Mutating a nanobody against a UPF0280 family protein

The binder covers a surface made of strands near the target's C-terminus, the loops around them and one side of a neighboring helix. Much of this surface is hydrophobic, with charged and polar side chains around it. The target is a UPF0280 family protein, or possibly one domain of it, from a candidate division WOR-3 bacterium, and the binder is a nanobody (VHH). All structures and outcomes here are computed, and none has been confirmed by experiment.

Target sequence: MKNALFLPRSYRSYCDNKRFVSFTVKNKESDLFILAKRDLTSQAQWILSELRNVIESYIQMDLEFLTSLRPIPVLENAPEIIKEMAESSAKMNVGPMASVAGAISENVARYLCHFSDEVIVENGGDDFIINKKPVTIALYAGDSPFSMKIGIELMPNPDGISVCTSSGTVGHSLSFGNADAVTIIAKSGSLADAAATAICNMIKSKEDIQNALEFTQKIPEILGIVIIFGEEIGAMGEIIRFKHLAIQ

Starting binder: QVQLVESGGGLVQPGGSLRLSCAASGSTIRILSQGWYRQAPGKQRELVAHIDSGGSTDYADSVKGRFTISRDNAKNTVYLQMNSLKPEDTAVYYCNEIYETPPRFDGGPGYIFSSWGQGTQVTVSS

Folding the sequences together gives this model.
């Protein structure tokens, strides 16, 4: 709270808090905010530590997995999360670490789903949602007039869905673009995260928004996209249902 | 594609009333939301009121009970009725619309964009 001036609690204030218990877990730079039907802090801490151990061990074996900004090959016998990250990042022509936050949020959520039939895992701007009733995810876009004014309403996804955001102007990101937010909706967390990075890299000015939307059309795994660049919105996908957040 | 033109601003004494209008033109297949924002000098633009496609409204706490947003679908116009105006309401007022364009000829779905008016000045001074 004190030093998190630019880290809003956006979807917490919009979600039905009565049915959710919120908690956080941290392992090094992974700082997860989690909503579930009960307190699963111990379970979440365990799985986060396991996933990070797997990723860190692979990096010790192949440092390029950490440092590459381009696709790299991985061993045939690599752990599943490593293959997911490599595969998704290769599809989007970015380095494997561009998918890490989304991969972690998904794998944590899928583990916790054994203990709670609804789970939301936020890893920074990279969310994985398992829901049986509609939820609204607020869009944070820095100083944009749309920031924290609108959200995306997600209908029930009991099999899980990912919402990952990349920014060229807010926070530390692997993105080199200038958009305030690029939000990707997909079934896969690693793909959504890699795509958010790749597409955010494409957008240097508001004139690039339509080209980015056209590029996204060619990737069927991307179910929806929202781009916020200053005062401009570009979006696409039948899953996109905008909803105004409660005005303060 | 959607062009918005605001009108109805002006100078008014505290306690007075103004009605802002936002006329929309252009091709759309679905209006997703319409709203009024305001921006005072040196401040960020803030959402004052919105109306969704189903007619549900919401207001900033600072204007509840004094301002009313409404829509005339026949005229493609959104209104902001501002009563009991205070000096703190002094700002440039902008209308905003989020909309979906018609389906594309290549069979793809329409895109979603936003549009802003150029703004209308409201000044409340004694």
């Amino acid at each position: 709270m004190k030093n998190a001036l630019f880290l809003p609690r956006s979807y917490r204030s919009y979600c039905d808090n009565k049915r959710f218990v919120s908690f956080t877990v941290k392992n090094k730079e992974s700082d997860l905010f989690i909503l579930a039907k009960r307190d699963l802090t111990s379970q979440a801490q365990w799985i986060l530590s396991e996933l990070r151990n797997v990723i860190e061990s692979y990096i010790q074996m192949d440092l390029e997995f950490l440092t590459s900004l381009r696709p790299i090959p991985v061993l045939e016998n690599a752990p599943e999360i490593i293959k997911e990250m490599a595969e998704s990042s290769a599809k989007m022509n970015v380095g494997p670490m561009a998918s890490v936050a989304g991969a972690i949020s998904e794998n944590v959520a899928r583990y916790l789903c054994h203990f709670s039939d609804e789970v939301i895992v936020e890893n920074g701007g990279d969310d994985f949602i398992i829901n049986k009733k509609p939820v609204t995810i607020a869009l944070y876009a820095g100083d944009s007039p749309f920031s924290m004014k609108i959200g995306i309403e997600l209908m029930p996804n009991p099999d899980g869905i990912s919402v990952c955001t990349s920014s060229g102007t807010v926070g530390h990101s692997l993105s080199f673009g200038n958009a305030d937010a690029v939000t990707i909706i997909a079934k896969s967390g690693s793909l959504a995260d890699a795509a958010a990075t790749a597409i955010c890299n494409m957008i240097k000015s508001k004139e690039d928004i339509q080209n980015a939307l056209e590029f996204t059309q060619k990737i069927p795994e991307i179910l929806g996209i929202v781009i916020i660049f200053g005062e401009e919105i570009g979006a696409m996908g039948e899953i996109i249902r905008f909803k105004h957040l409660a005005i303060q | 594609q959607v062009q918005l033109v605001e009108s109805g601003g002006g100078l008014v004494q505290p306690g007075g009333s103004l009605r802002l209008s936002c006329a929309a033109s252009g091709s759309t297949i679905r209006i997703l939301s319409q709203g009024w924002y305001r921006q005072a000098p040196g401040k960020q633009r803030e959402l004052v009121a919105h109306i969704d496609s189903g007619g549900s409204t919401d207001y900033a706490d600072s204007v509840k009970g004094r301002f009313t947003i409404s829509r005339d679908n026949a005229k493609n116009t959104v209104y902001l009725q501002m009563n009991s105006l205070k000096p703190e309401d002094t700002a440039v007022y902008y209308c905003n619309e989020i909309y979906e364009t018609p389906p594309r000829f290549d069979g793809g779905p329409g895109y979603i964009f936003s549009s802003w008016g150029q703004g209308t000045q409201v000044t409340v001074s004694s």

Numbering runs sequentially along each chain and follows no antibody scheme. Below, residues numbered up to 126 are the binder's, and all higher numbers are the target's. At the start, CDR3 lies along the target strand from I233 to M236, CDR2 meets the C-terminal stretch around H244, and framework residues cover the loop at P145 and F146. Each mutant is made from, and compared with, the parent sequence, meaning the best design up to that point.

Mutant 1. R104K and I112M both fall in CDR3. R104 hydrogen-bonds to target Q217, while I112 pairs its backbone with A235 and packs against A235, I240 and F242. This variant is predicted to gain affinity, and it becomes the parent sequence. K104 makes no lasting contact, and M112 has the same partners as the isoleucine. The contacts alone do not explain the gain, though a flexible, unbranched methionine may fit this hydrophobic patch better.

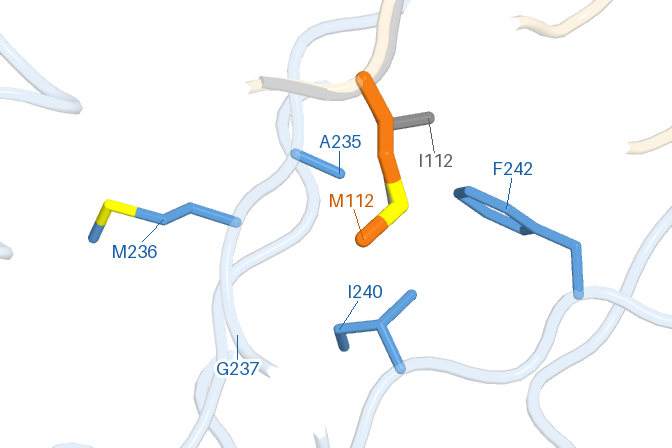
I112M beside target A235, I240 and F242, with the old side chain in gray, the new one in orange and target residues in blue. Each close-up shows one of several predicted models, with close polar atoms joined by dashes; only those that persist from model to model count as bonds in the text.

Mutant 2. S33I replaces a CDR1 serine that only grazes target H244. Modeling suggests that the binder gains affinity, and the mutation is carried forward. I33 packs against both F242 and H244, while framework D61 loses its packing on Q248. The larger hydrophobic side chain probably fills space beside the two rings that serine leaves open.

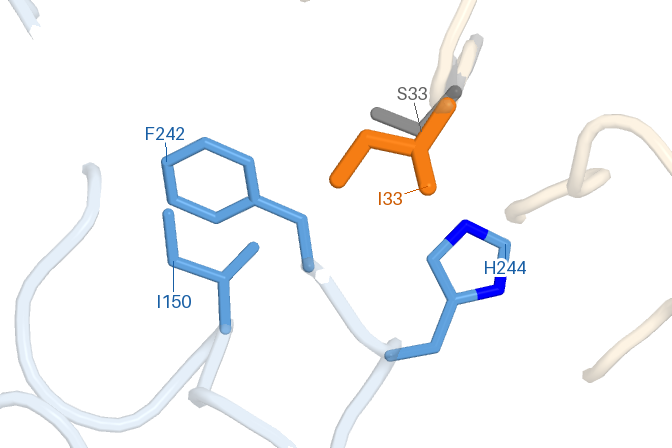
S33I with target I150, F242 and H244.

Mutant 3. I51P and S56N change CDR2, where I51 has no stable target contact and S56 lies at the edge of H244. Against the parent sequence, the pair likely loses heavily on binding, and it is dropped. The complex cannot be modeled with confidence, so there are no new contacts to interpret. Proline removes a backbone NH and may distort the strand leading into the loop, but its effect cannot be separated from that of S56N.

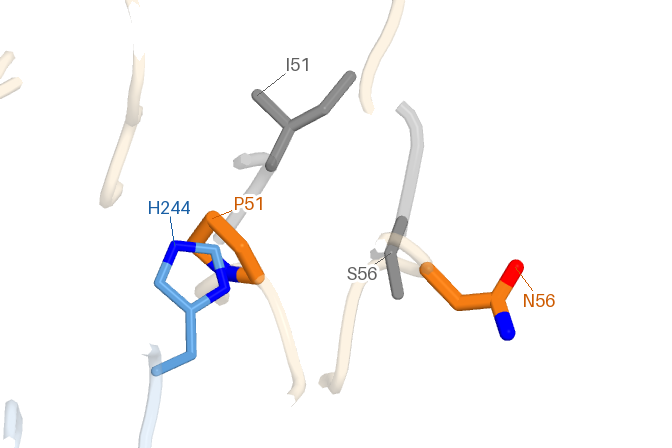
I51P and S56N laid onto the earlier design's pose, near target H244.

Mutant 4. N96Y and S114L enlarge residues at either end of CDR3. N96 rests on target F146, and S114 packs against F146 and I233 while hydrogen-bonding to the backbone of E231 and I233. The mutations weaken predicted affinity, so the parent sequence stands. Both new residues keep the same packing partners, but the hydrogen bonds at 114 disappear. Framework Y37 gains a hydrogen bond to the P145 backbone, and W116 loses contact with that proline. The added bulk may crowd the region around F146.

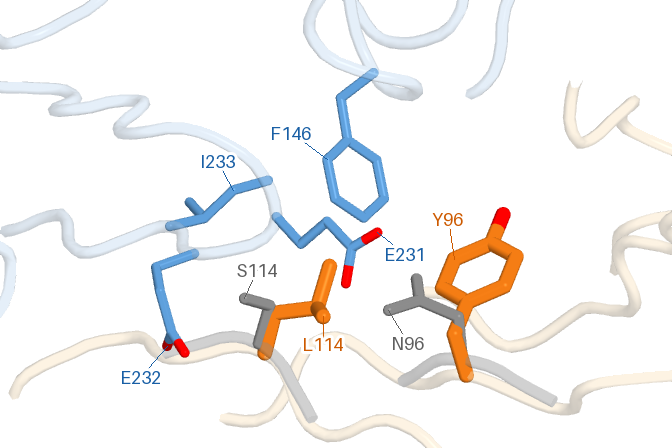
N96Y and S114L with target F146, E231 and I233.

Mutant 5. Y111Q and S114A shrink two CDR3 residues. Y111 lies against target L213 and M236 and hydrogen-bonds to Q217, and S114 has the contacts just described. With both made, the binder is expected to grip the target more tightly, and this becomes the parent sequence. Q111 keeps the packing and hydrogen-bonds to Q210 instead, one end of the glutamine being polar and the rest able to lie on nonpolar surface. A114 still touches F146 and I233 without the serine's hydrogen bonds. Those bonds therefore seem dispensable, which makes bulk the likelier problem in mutant 4.

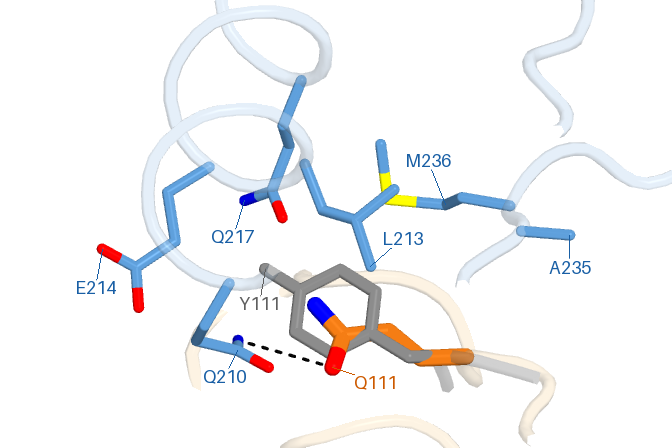
Y111Q with target Q210, L213, Q217 and M236.

Mutant 6. P109N replaces a CDR3 proline that sits against target Q217 and M236. There is reason to expect binding that is neither stronger nor weaker, and P109 is kept. N109 only brushes Q217, M236 and E238. Since loosening these contacts costs little, the position probably contributes little to the interface.

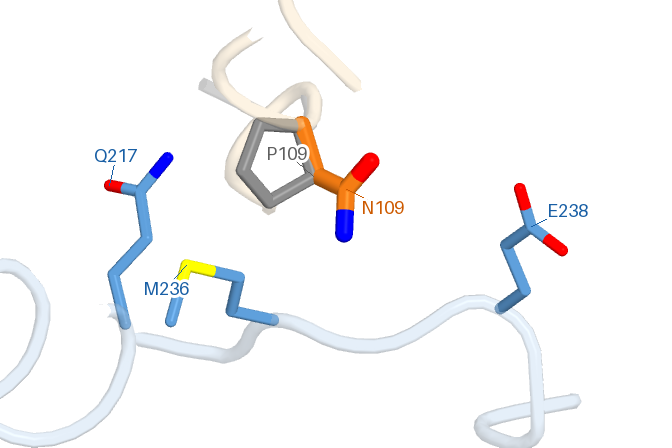
P109N with target Q217, M236 and E238.

Mutant 7. H50F and M112S alter CDR2 and CDR3. H50 packs against target H244 and I247, and M112 covers A235, M236, I240 and F242. The variant is predicted to lose much of its affinity and is discarded. F50 retains only H244, and S112 keeps the backbone bond to A235 but none of the packing. Binder F113 also leaves L213, although D58 and I98 pick up contacts with I247 and I150. Uncovering the hydrophobic patch under 112 is a plausible cause, with H50F possibly adding to it.

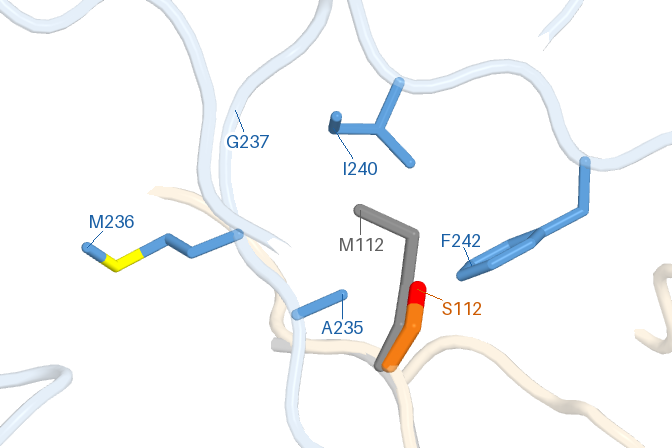
M112S with target A235, M236, I240 and F242.

Mutant 8. I33Q, H50Y and Y59W are made together. I33 contacts target F242 and H244, H50 contacts H244 and I247, and Y59 just reaches I247. Modeling suggests a large loss of affinity, and the parent sequence is unchanged. No reliable pose emerges. A polar glutamine may suit the site at 33 poorly, and the larger rings may not fit, but none of the three can be singled out.

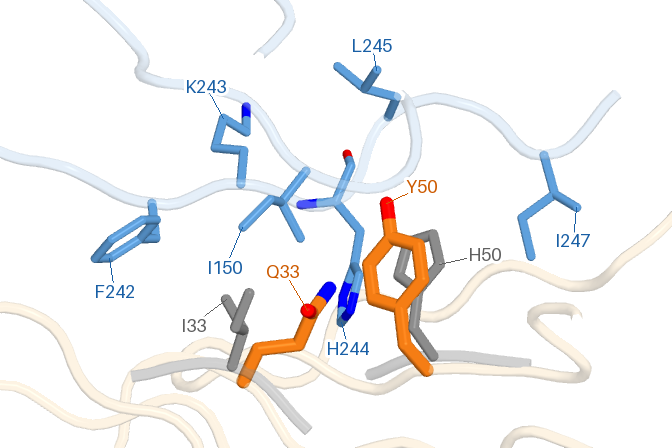
I33Q and H50Y laid onto the earlier design's pose, with target F242, H244 and I247.

Mutant 9. L32Y, G54D and D58N span CDR1 and CDR2. L32 makes glancing contact with target F242, G54 has no regular partner, and D58 hydrogen-bonds to the I247 backbone. Against the parent sequence, the set likely wins on binding, and all three are carried forward. Y32 packs against R241 and F242 and hydrogen-bonds to the I240 backbone. D54 forms a salt bridge with K243, as does the unchanged D52, which also meets H244. N58 packs against H244 and A246 and bonds to the L245 backbone. H50 trades I247 for K149, while R45 leaves P145 and F113 leaves L213. Better coverage of the C-terminal stretch, with acids opposite its lysine, probably explains the gain, though no single mutation can be credited.

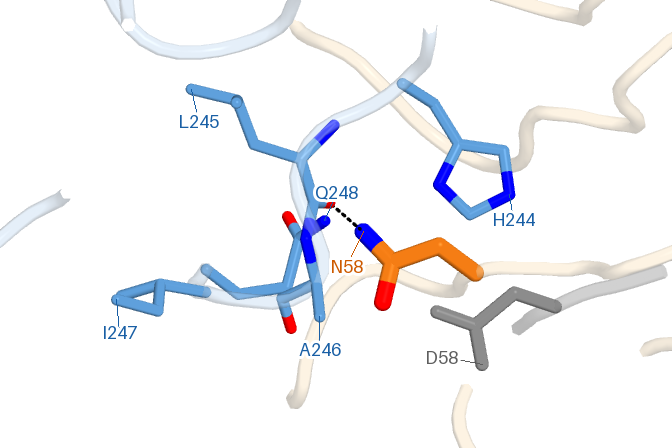
D58N with target H244, L245, A246 and I247.

Mutant 10. M112I restores the starting residue where methionine bonds to the backbone of target A235 and packs against A235, I240 and F242. The mutation weakens predicted affinity, and M112 stays. Isoleucine reaches the same partners, so the difference presumably lies in shape, with a β-branched side chain settling less well into the patch. This isolated change supports methionine as a source of the gain in mutant 1.

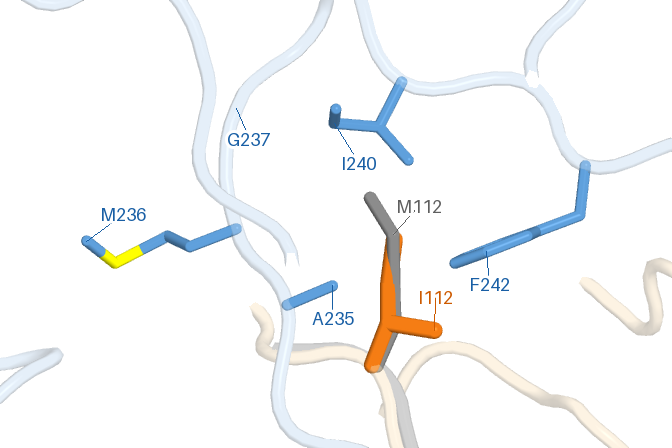
M112I with target A235, I240 and F242.

Mutant 11. I33V, N96F and I98G affect the middle of the interface. I33 now touches target I150, F242, K243 and H244, N96 touches F146, and I98 sits among F146, I150, I233 and F242. The binder is expected to hold the target far more loosely, and the mutant is set aside. Its pose is too uncertain to read. Glycine removes the whole side chain from a hydrophobic cluster, which makes I98G a likely contributor, but the smaller valine and bulkier phenylalanine could also matter.

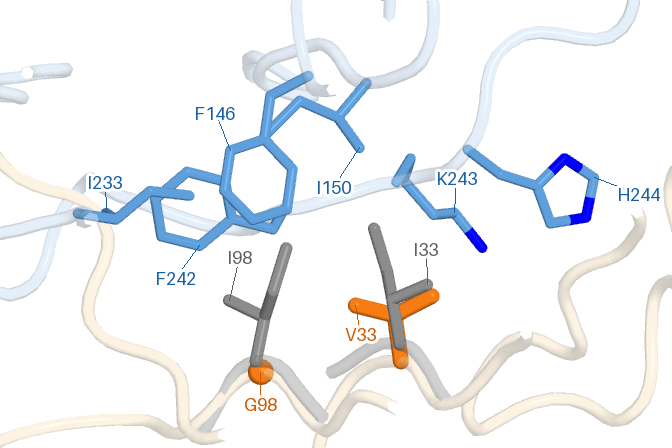
I33V and I98G laid onto the earlier design's pose, with target F146, I150, I233, F242 and H244.

Mutant 12. I31V shortens a CDR1 residue with no steady target contact, and M112I again changes the residue over target A235, I240 and F242. There is reason to expect weaker binding, so neither is kept. V31 also stays off the target, I112 keeps the methionine's partners, and N58 loses its packing on A246. The result resembles mutant 10, so M112I may be enough to account for it.

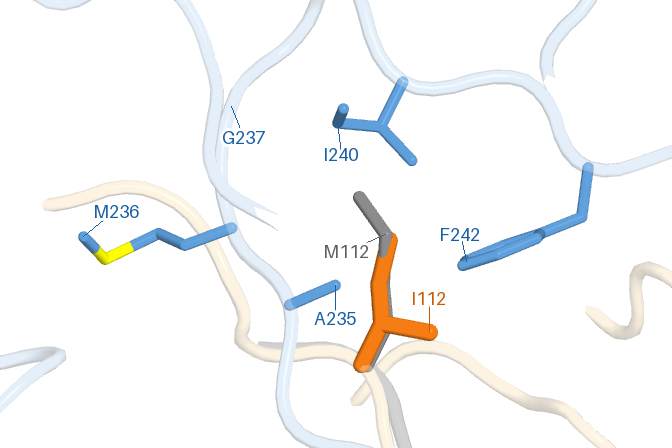
M112I with target A235, M236, I240 and F242.

Mutant 13. Q111E accompanies M112I. Q111 hydrogen-bonds to target Q210 and packs against L213, next to M112 on its hydrophobic patch. This variant is predicted to lose affinity sharply and is not taken further. E111 keeps L213 but loses the bond to Q210, while the contacts at 112 persist. The loss exceeds that of M112I alone, which implicates the glutamate. It lacks the amide's hydrogen-bond donor and puts a charge beside a leucine, not far from target E214.

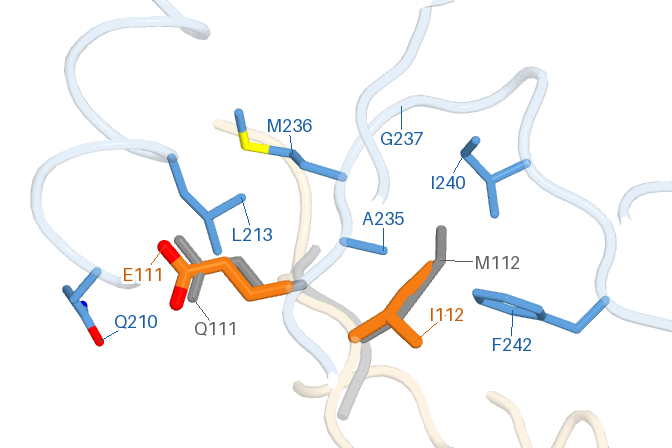
Q111E and M112I with target Q210, L213, A235 and F242.

Mutant 14. T28V replaces a CDR1 threonine that has no persistent contact with the target. Modeling suggests that the binder retains about the same affinity, and the parent sequence stays as it is. V28 makes no contact either, so exchanging a hydroxyl for a methyl here probably goes unnoticed at the interface.

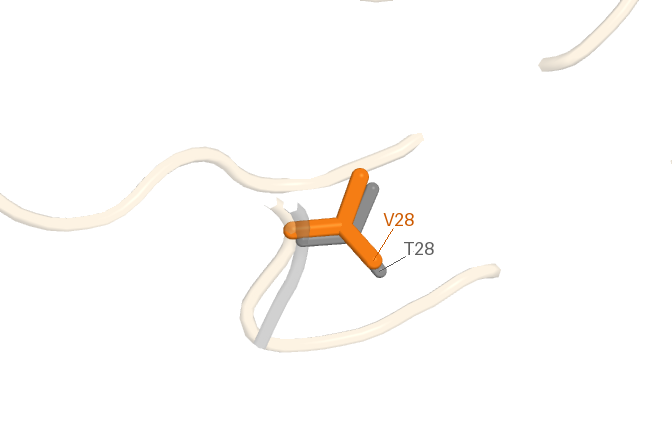
T28V, with no target residue close enough to be drawn.

Mutant 15. Y32I, I33S and M112I change three residues that touch target F242. Y32 also engages I240 and R241, I33 meets I150, K243 and H244, and M112 meets A235 and I240. Against the parent sequence, the set likely loses by a wide margin on binding, and it is dropped. I32 keeps only F242, S33 scarcely reaches H244, and I112 no longer packs against I240. D52 loses K243 and H244, and H50 loses K149. Contacts return between Q44 and D143, R45 and P145, and F113 and L213, but apparently do not compensate. Thinner packing around F242 may let the neighboring CDR2 slip as well.

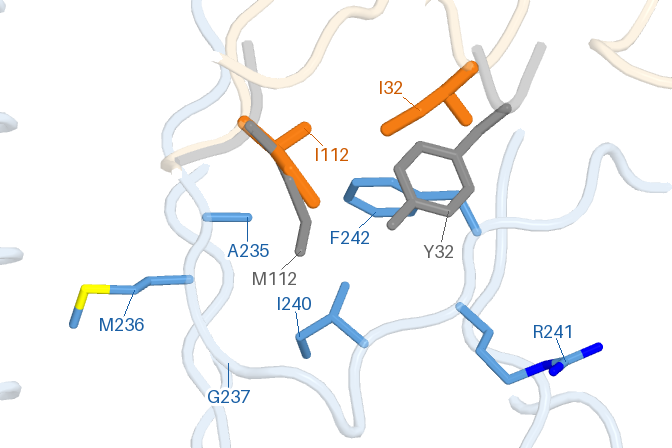
Y32I and M112I with target I240, R241 and F242.

Mutant 16. N96M and A114M lengthen two residues that contact target F146, with A114 also touching I233. The pair greatly weakens predicted affinity, and the parent sequence is retained. M96 leaves F146 and only grazes I150, while M114 keeps its packing and regains a backbone bond to I233. H50 gains I150, but I98 loses F146 and I233, and S56 loses its backbone bond to H244. As in mutant 4, larger residues at these positions seem to crowd the site, here disturbing I98.

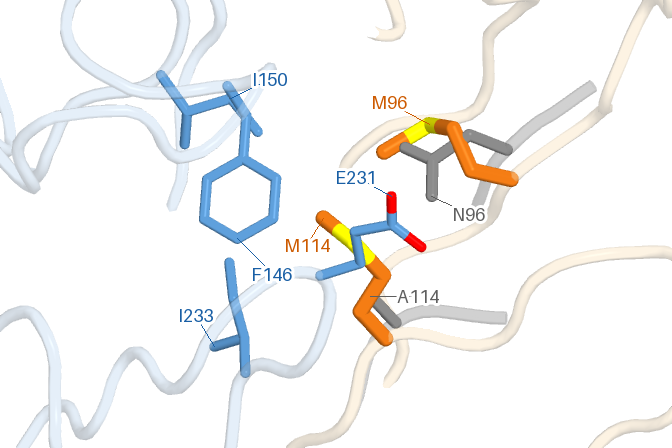
N96M and A114M with target F146, I150 and I233.

The best design overall is mutant 9, which carries L32Y, S33I, G54D, D58N, R104K, Y111Q, I112M and S114A. It is predicted to bind far better than the starting nanobody, and its interface is modeled with confidence.

Final binder: QVQLVESGGGLVQPGGSLRLSCAASGSTIRIYIQGWYRQAPGKQRELVAHIDSDGSTNYADSVKGRFTISRDNAKNTVYLQMNSLKPEDTAVYYCNEIYETPPKFDGGPGQMFASWGQGTQVTVSS

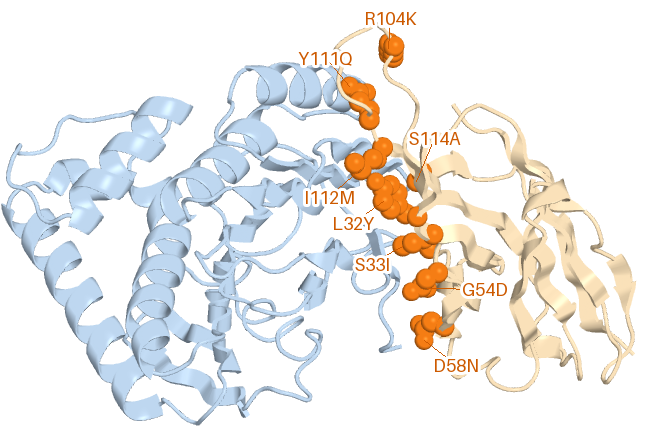
The final complex, with the target in pale blue, the binder in pale orange and the side chains that differ from the start as orange spheres.

The predictions favor a binder that surrounds target F242 and its hydrophobic neighbors. The clearest preferences, each tested alone, are isoleucine over serine at binder position 33 and methionine over isoleucine at 112, where the backbone also pairs with A235. Y32 and I98 complete this packing, and framework Y37 and W116 cover the loop at P145. Around that core, the favored design places D52 and D54 opposite K243, N58 against the L245 backbone and a neutral glutamine at 111 facing Q210, although the evidence for these comes from combined mutations. Positions 28 and 109 tolerate the substitutions tried.

The predictions argue against enlarging 96 and 114 together beside F146, stripping hydrophobic side chains from 33, 98 or 112, and putting an acid at 111. Proline at 51 and phenylalanine or tyrosine at 50 appear only in combinations with much weaker predicted binding, so they call for caution, though their individual effects remain unknown.